# Nanobody replacements at the interface with a gammaproteobacterial secreted protein

The target is a secreted protein from Gammaproteobacteria, or possibly one domain of it: MTAGGIPFTGNGARLSPGRALLCGLALLLCGGEALARQLPSDMLVGFVASAQYPVITLKKPKQSLLRSVLTLGLGKKTVSYSVAPSVRIRTAQNLFIVYGRMPQLKGSFVGLKSDNNGQVKQIWELTEKEALDYVRRPDARFPQ

The starting binder is a nanobody, numbered sequentially rather than by an antibody scheme: EVQLVESGGGLVQAGGSLRLSCVASGIIDKDSALAWYRQPPGNERDWVATIFPKKTIYADSVKGRFTVSRDNAKNTLYLQMNSLEPEDTATYYCWDAENEIWGQGTLVTVSS

Folding the sequences together gives this model.
Amino acid sequence: MTAGGIPFTGNGARLSPGRALLCGLALLLCGGEALARQLPSDMLVGFVASAQYPVITLKKPKQSLLRSVLTLGLGKKTVSYSVAPSVRIRTAQNLFIVYGRMPQLKGSFVGLKSDNNGQVKQIWELTEKEALDYVRRPDARFPQ
Amino acid sequence: EVQLVESGGGLVQAGGSLRLSCVASGIIDKDSALAWYRQPPGNERDWVATIFPKKTIYADSVKGRFTVSRDNAKNTLYLQMNSLEPEDTATYYCWDAENEIWGQGTLVTVSS
């Protein structure tokens, strides 16, 4: 069983100094959409305690550890948010799902965007890497 | 451990009213949502109404006829159902979003 991927070889990166640098840079530039999709700014990021349309409930993180993804799921208290019927939900695989499938989000990290009425209009299920990166952004918001 | 117990269901004629109660046996976080759902005979469970700390939302089919309220001192969620129609016949469930807990349900039958 051979994964078609190239193993990480530090020495391999040195076999063609210019090509290794360009491959690394090209991977970031060309594979940015494959490795990291563009996420909206100013998302409310949290761990999903429960999700049943029209409610999504996130855990409140402990305040001393707000910038750590591990603390997003450690709180005992929650905050519930109302979800618009027009909500767009993207999975970690970047697929859309209908709001009837919201219960599958339980136990995932998500980012939320709300409309002007305070209803959630976008739900982004985050990969672990995306959640780790996003929680350190200055524009990240957290359940209060 | 939180448990939810619904009561107040029964048989009522169309146009009538009922009030359902959902009593929690433990502490329910005031920042969490509580909701009513219903399951008509032979159908999927449908959302009815949700109460949040500062707002309440209703399914279009019940708006203006049903009112949800909450008594935190009694740990009780209420559903006042007015102008009942045969289509309101269902088992009604209370749901706690924080703990993801359902009650056992209470049957409401609206006769034409």

All structures and binding effects here are computed estimates that await experimental confirmation.

## CDR3 and the neighboring loops

Round 1 combines D29N, S32A and W95F. In the starting binder, Asp29 grazes target Lys77 and Thr78, Ser32 grazes target Thr78 and Ser80, and Trp95 rests against target Gln52 and Val55. Compared with this parent, the replacements produce much looser predicted binding. No reliable binding mode emerges. Shrinking the Trp95 ring may cost packing, but its effect cannot be separated from the CDR1 changes.

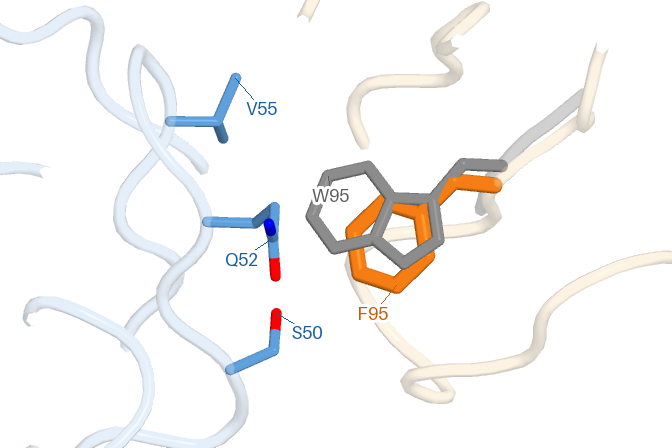
W95F is shown with target Ser50, Gln52 and Val55, with the old side chain gray, the new one orange and target residues blue. Only one of the repeated predictions is pictured each time, with dashes for its possible hydrogen bonds; some don't hold up in repeat predictions, and the text doesn't count them.

Round 2 introduces D29K, W95T and E100W. Binder Asp29 and Trp95 have the contacts just described, while Glu100 lies against target Ser50 and forms a salt bridge with target Lys106. The variant is flagged as probably binding far more loosely than the parent. It cannot be placed with confidence, perhaps because aromatic packing and a charge pair are removed together.

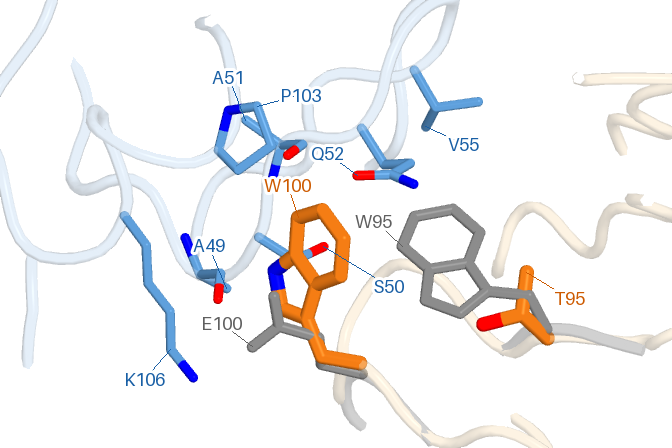
E100W and W95T are overlaid on the parent's pose, near target Ser50, Gln52, Val55 and Lys106.

Round 3 tests A97T, at a binder alanine that makes a backbone hydrogen bond to target Ser50. The computed verdict is greatly worsened binding. The complex has no dependable geometry, but one plausible reading is that threonine, which branches close to the backbone, crowds this site.

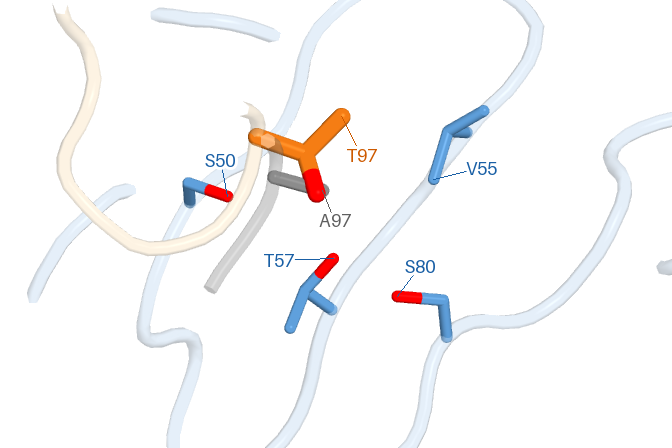
A97T is shown with target Ser50, Val55, Thr57 and Ser80.

Round 4 combines A33E, F52L and E98V. Binder Ala33 touches target Val55 and makes a backbone hydrogen bond to target Ser80. Binder Phe52 covers target Val55, Ser80, Tyr81 and Ser82, and Glu98 meets target Thr78. Carrying these replacements, the binder is predicted to be severely impaired relative to the parent. No convincing arrangement is found. Burying a charge at position 33 could be costly, although any of the three changes may contribute.

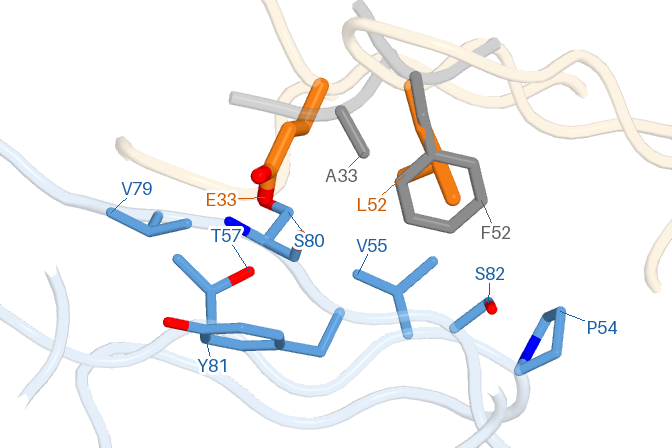
F52L and A33E are overlaid on the parent's pose, near target Val55, Ser80, Tyr81 and Ser82.

Round 5 makes A97G, removing the methyl group from the binder residue whose backbone bonds to target Ser50. Its predicted effect is to boost binding, and the variant becomes the parent. Gly97 keeps that bond and adds a backbone hydrogen bond to target Thr57, while binder framework residue Trp102 settles against target Gln52. Glycine may let CDR3 adjust toward these polar partners.

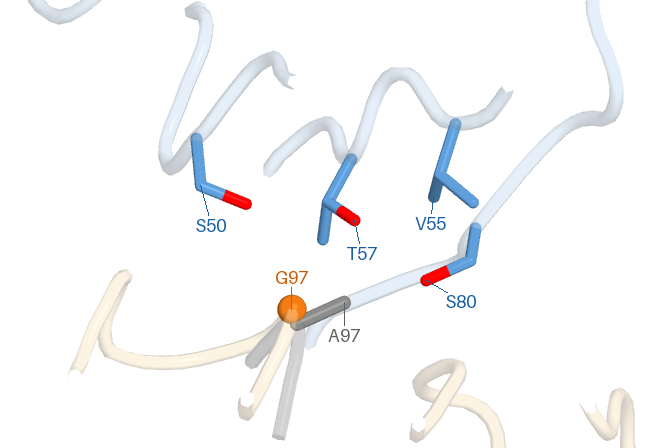
A97G is shown with target Ser50, Val55, Thr57 and Ser80.

## Along the target strand from Lys77 to Ser82

Round 6 tests K55Q in CDR2, where the lysine donates a hydrogen bond to target Ser82. The variant is predicted to be strongly affinity-lowering. Its placement on the target is uncertain. This parent may depend on the reach or charge of lysine, though the contact alone hardly explains so large an effect.

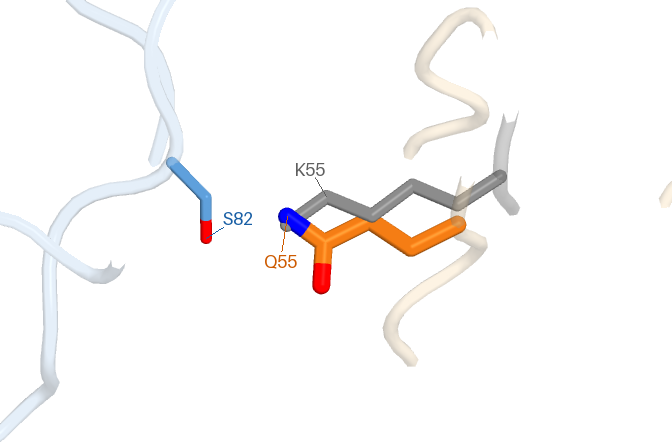
K55Q is shown beside target Ser82.

Round 7 makes E98A, at a binder glutamate that now only brushes target Ala49, Thr57, Lys76 and Thr78. The replacement produces tighter computed binding than the parent and is carried forward with A97G. Ala98 remains peripheral. Binder Asp29 gains a hydrogen bond to target Thr78, while Gly97 loses its bond to target Thr57. The benefit may come from shedding a carboxylate that had no firm partner, or from a small shift that favors CDR1.

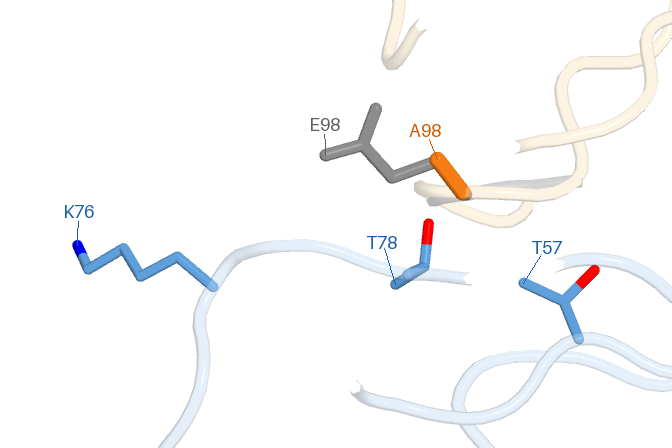
E98A is shown with target Thr57, Lys76 and Thr78.

Round 8 introduces D29H, where the binder aspartate hydrogen bonds to both the backbone and the side chain of target Thr78. The prediction flags it as probably looser than the parent. His29 only skims target Lys76, Lys77 and Thr78. The ring apparently cannot reproduce the bonding geometry of aspartate, and it also gives up a negative charge near the target lysines.

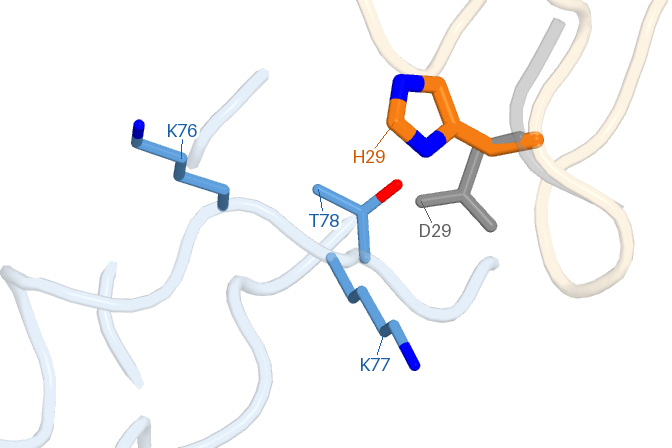
D29H is shown with target Lys76, Lys77 and Thr78.

Round 9 combines F52Q, I57M and G97Q. Binder Phe52 spans target Val55 and Ser80 to Ser82, Ile57 leans on target Pro54, and the Gly97 backbone bonds to target Ser50. The modelled verdict is sharply worsened binding. No credible complex results. Lost aromatic surface and crowding at position 97 are both plausible causes, and this round cannot distinguish them.

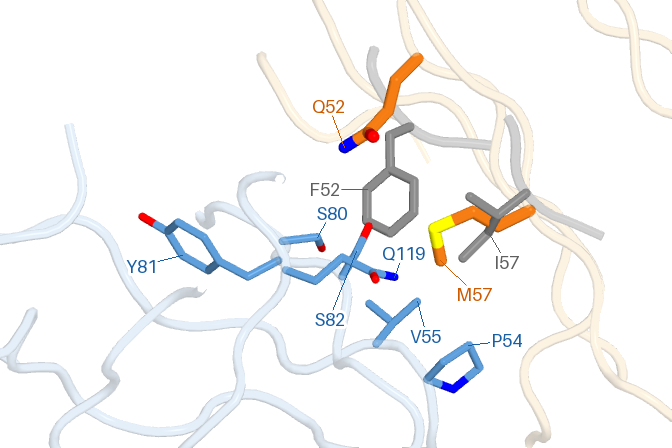
F52Q and I57M are shown with target Pro54, Val55, Ser80, Tyr81 and Ser82.

Round 10 tests F52L alone, replacing the binder ring that lies across target Val55, Ser80, Tyr81 and Ser82. With this replacement, the binder is expected to be impaired relative to the parent. Leu52 retains contact only with target Ser80. In this parent, the broad face of phenylalanine seems to supply packing that leucine cannot match.

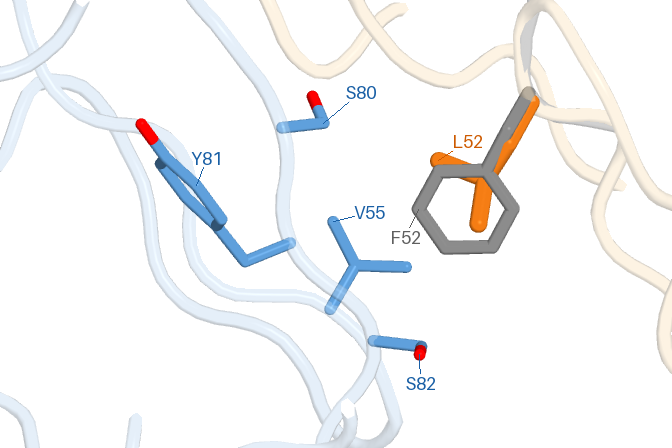
F52L is shown with target Val55, Ser80, Tyr81 and Ser82.

## Around target Ser50, Thr57 and Lys106

Round 11 combines K55Q, G97S and E100D. In the parent, Lys55 bonds to target Ser82, the Gly97 backbone bonds to target Ser50, and Glu100 touches target Ser50 and pairs with target Lys106. Together the replacements boost predicted binding, and all three join E98A in the new parent.

Ser97 keeps the backbone bond, nestles against target Thr57 and hydrogen bonds to target Thr57 and Ser80. Asp100 preserves the glutamate's contacts, including the salt bridge, whereas Gln55 scarcely reaches target Ser82. Binder Trp95 gains packing against target Ser50, and binder Tyr37 loses its packing against target Gln52. The small serine hydroxyl is an attractive explanation, but no variant isolates it. K55Q was strongly unfavorable alone, so its effect appears to depend on the surrounding sequence.

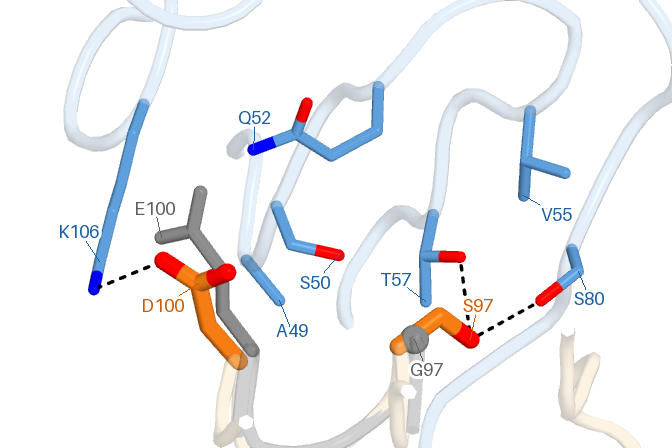
E100D and G97S are shown with target Ser50, Thr57, Ser80 and Lys106.

Round 12 makes D100W, at the binder aspartate that contacts target Ser50 and forms the salt bridge with target Lys106. The variant is computed to be strongly affinity-lowering. It adopts no well-defined position on the target. Tryptophan cannot form the salt bridge, and its bulk may be hard to accommodate.

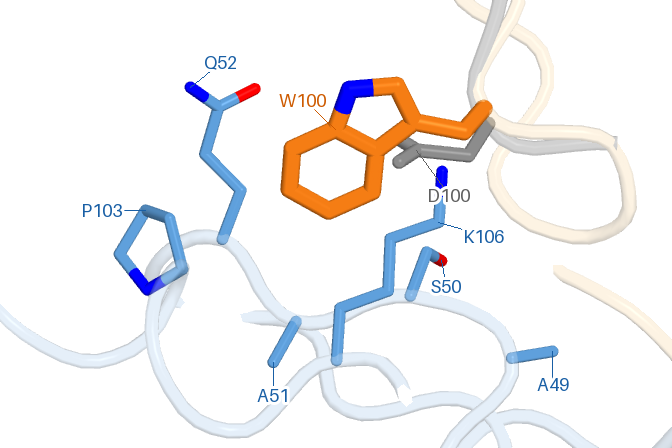
D100W is shown with target Ala49, Ser50, Gln52 and Lys106.

## The patch at target Pro54 and Val55

Round 13 introduces A33H, where the binder alanine sits against target Val55 and makes a backbone hydrogen bond to target Ser80. This produces much looser modelled binding than the parent. His33 presses on target Ser80 but keeps neither original interaction. Binder Asp29 loses a hydrogen bond to target Thr78, and binder Asp31 loses its packing with target Lys60 and its backbone pairing with target Ser80. Although binder Tyr37 regains packing against target Gln52, the larger side chain probably pries CDR1 away from the target strand.

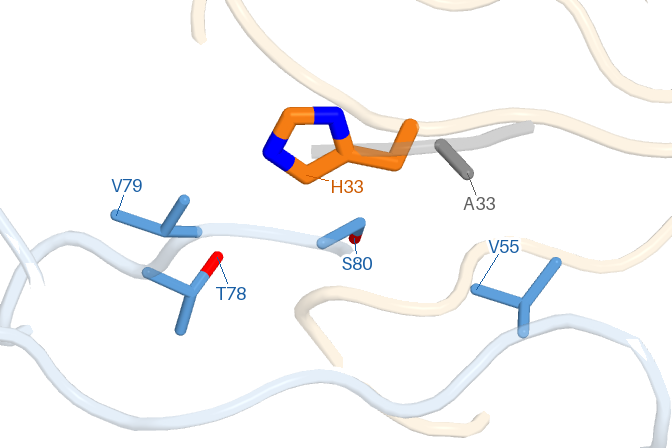
A33H is shown with target Val55, Thr78, Val79 and Ser80.

Round 14 tests I57K, at the CDR2 isoleucine resting on target Pro54. Predicted binding is probably indistinguishable from that of the parent, which is retained. Lys57 lies against target Ser82 instead. Its flexible chain may simply trade one modest contact for another.

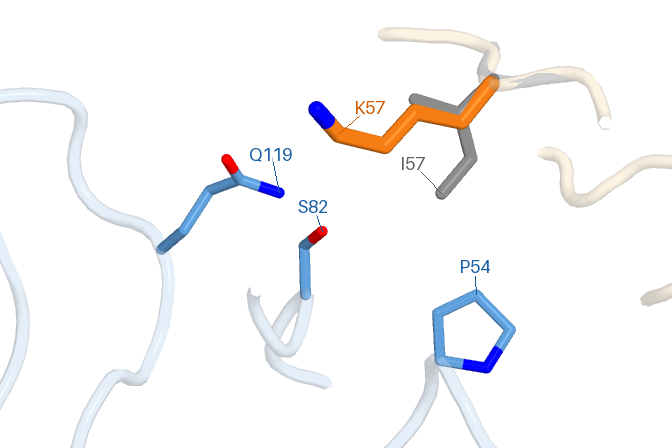
I57K is shown with target Pro54, Ser82 and Gln119.

Round 15 applies F52L to the current parent, in which Phe52 contacts target Ser80, Tyr81 and Ser82. The computed verdict is steady binding, and the replacement is not adopted. Leu52 again meets only target Ser80, while binder Ala98 gains contact with target Thr78. That gain may help explain the contrast with round 10. The ring may also have less to lose, since it no longer packs against target Val55 in this parent.

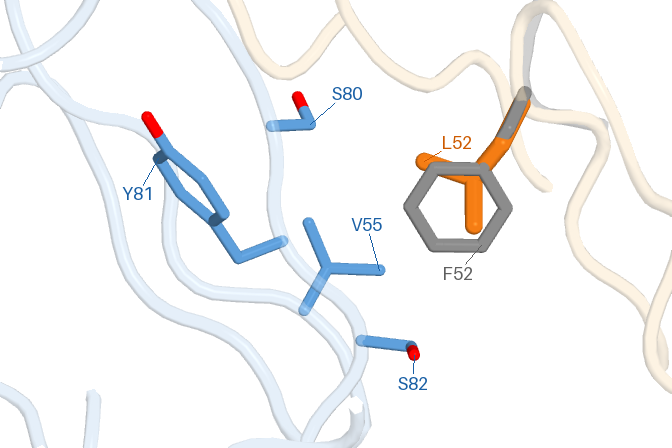
F52L is shown beside target Val55, Ser80, Tyr81 and Ser82.

Round 16 makes T50V, exchanging a hydroxyl for a methyl group on a binder residue that touches target Val55. Carrying it, the binder is unchanged in predicted binding, and the parent stays. Val50 contacts target Pro54 and Val55, and binder Trp47 gains contact with target Tyr53. The added contacts bring no evident benefit, which suggests that the shared branched shape matters more here than polarity.

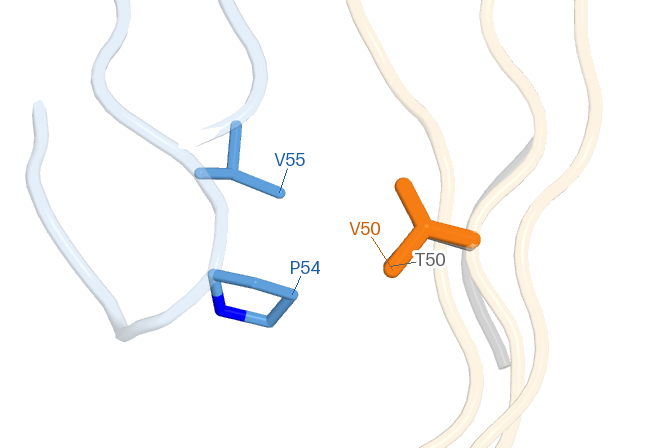
T50V is shown with target Pro54 and Val55.

## The salt bridges to target Lys60 and Lys106

Round 17 combines D31E, I57V and D100R. Binder Asp31 packs and forms a salt bridge with target Lys60, and pairs backbone to backbone with target Ser80. Binder Ile57 touches target Pro54, and Asp100 engages target Ser50 and Lys106. The expected effect is to reduce binding drastically. No trustworthy structure is obtained. Repulsion between Arg100 and target Lys106 is a likely contributor, but the other replacements may share responsibility.

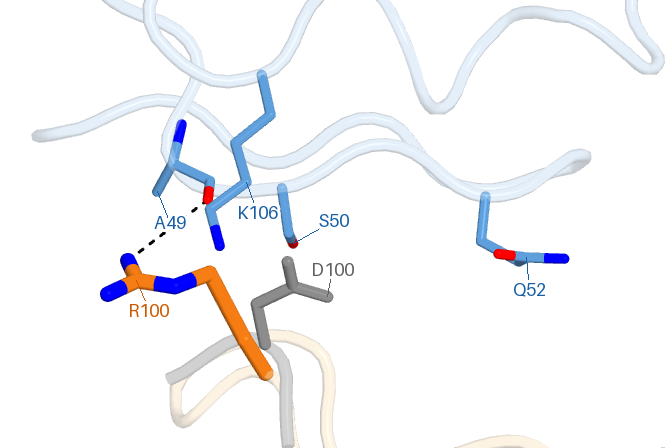
D100R is shown with target Ala49, Ser50, Gln52 and Lys106.

Round 18 tests D100F, at the binder aspartate that lies against target Ser50 and pairs with target Lys106. The prediction classes the variant as strongly affinity-lowering. Phe100 still touches target Ser50 but loses the lysine altogether. Binder Asp31 and Trp95 lose packing with target Lys60 and Ser50, respectively, and binder Ser32 loses its bond to the backbone of target Thr78. New packing of binder Tyr37 on target Gln52, and of binder Phe52 on target Val55, does not compensate. Together with D100W, this suggests that the charge pair helps seat the whole interface.

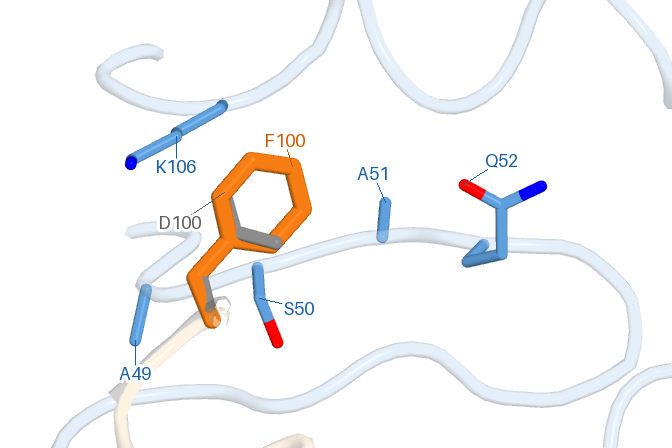
D100F is shown with target Ala49, Ser50, Gln52 and Lys106.

## The interface as a whole

The best design is the round 11 variant, which differs from the start by K55Q, A97S, E98A and E100D. It is predicted to bind far better than the starting nanobody, and its interface is modelled with confidence.

Its sequence is: EVQLVESGGGLVQAGGSLRLSCVASGIIDKDSALAWYRQPPGNERDWVATIFPKQTIYADSVKGRFTVSRDNAKNTLYLQMNSLEPEDTATYYCWDSANDIWGQGTLVTVSS

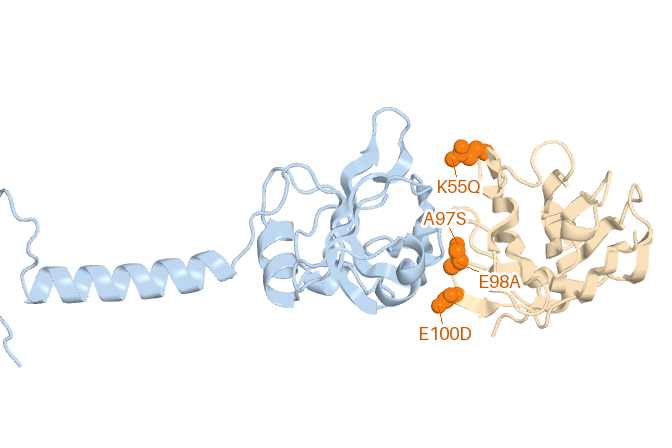
The final complex is shown with the target pale blue, the binder pale orange and the side chains that differ from the start as orange spheres.

The predictions favor an acidic residue at binder position 100, opposite target Lys106, and a small residue at position 97, where serine can bond to target Thr57 and Ser80. Alanine is preferred to glutamate at position 98. In CDR1, they favor Asp29 for its bonds to target Thr78 and a compact Ala33 against target Val55. Binder Asp31 and Ser32 support this loop through target Lys60, Ser80 and Thr78, while Trp95 covers target Ser50, Gln52 and Val55, although none of these three is tested alone. Framework residues Tyr37, Trp47 and Trp102 complete the modelled contact with target Gln52 to Pro54.

CDR2 appears more permissive, accepting valine at position 50 and lysine at position 57, while the need for Phe52 and Lys55 varies with the rest of the binder. The predictions argue against bulk at position 33, a branched side chain at position 97, histidine at position 29, and aromatic or, less certainly, positively charged residues at position 100.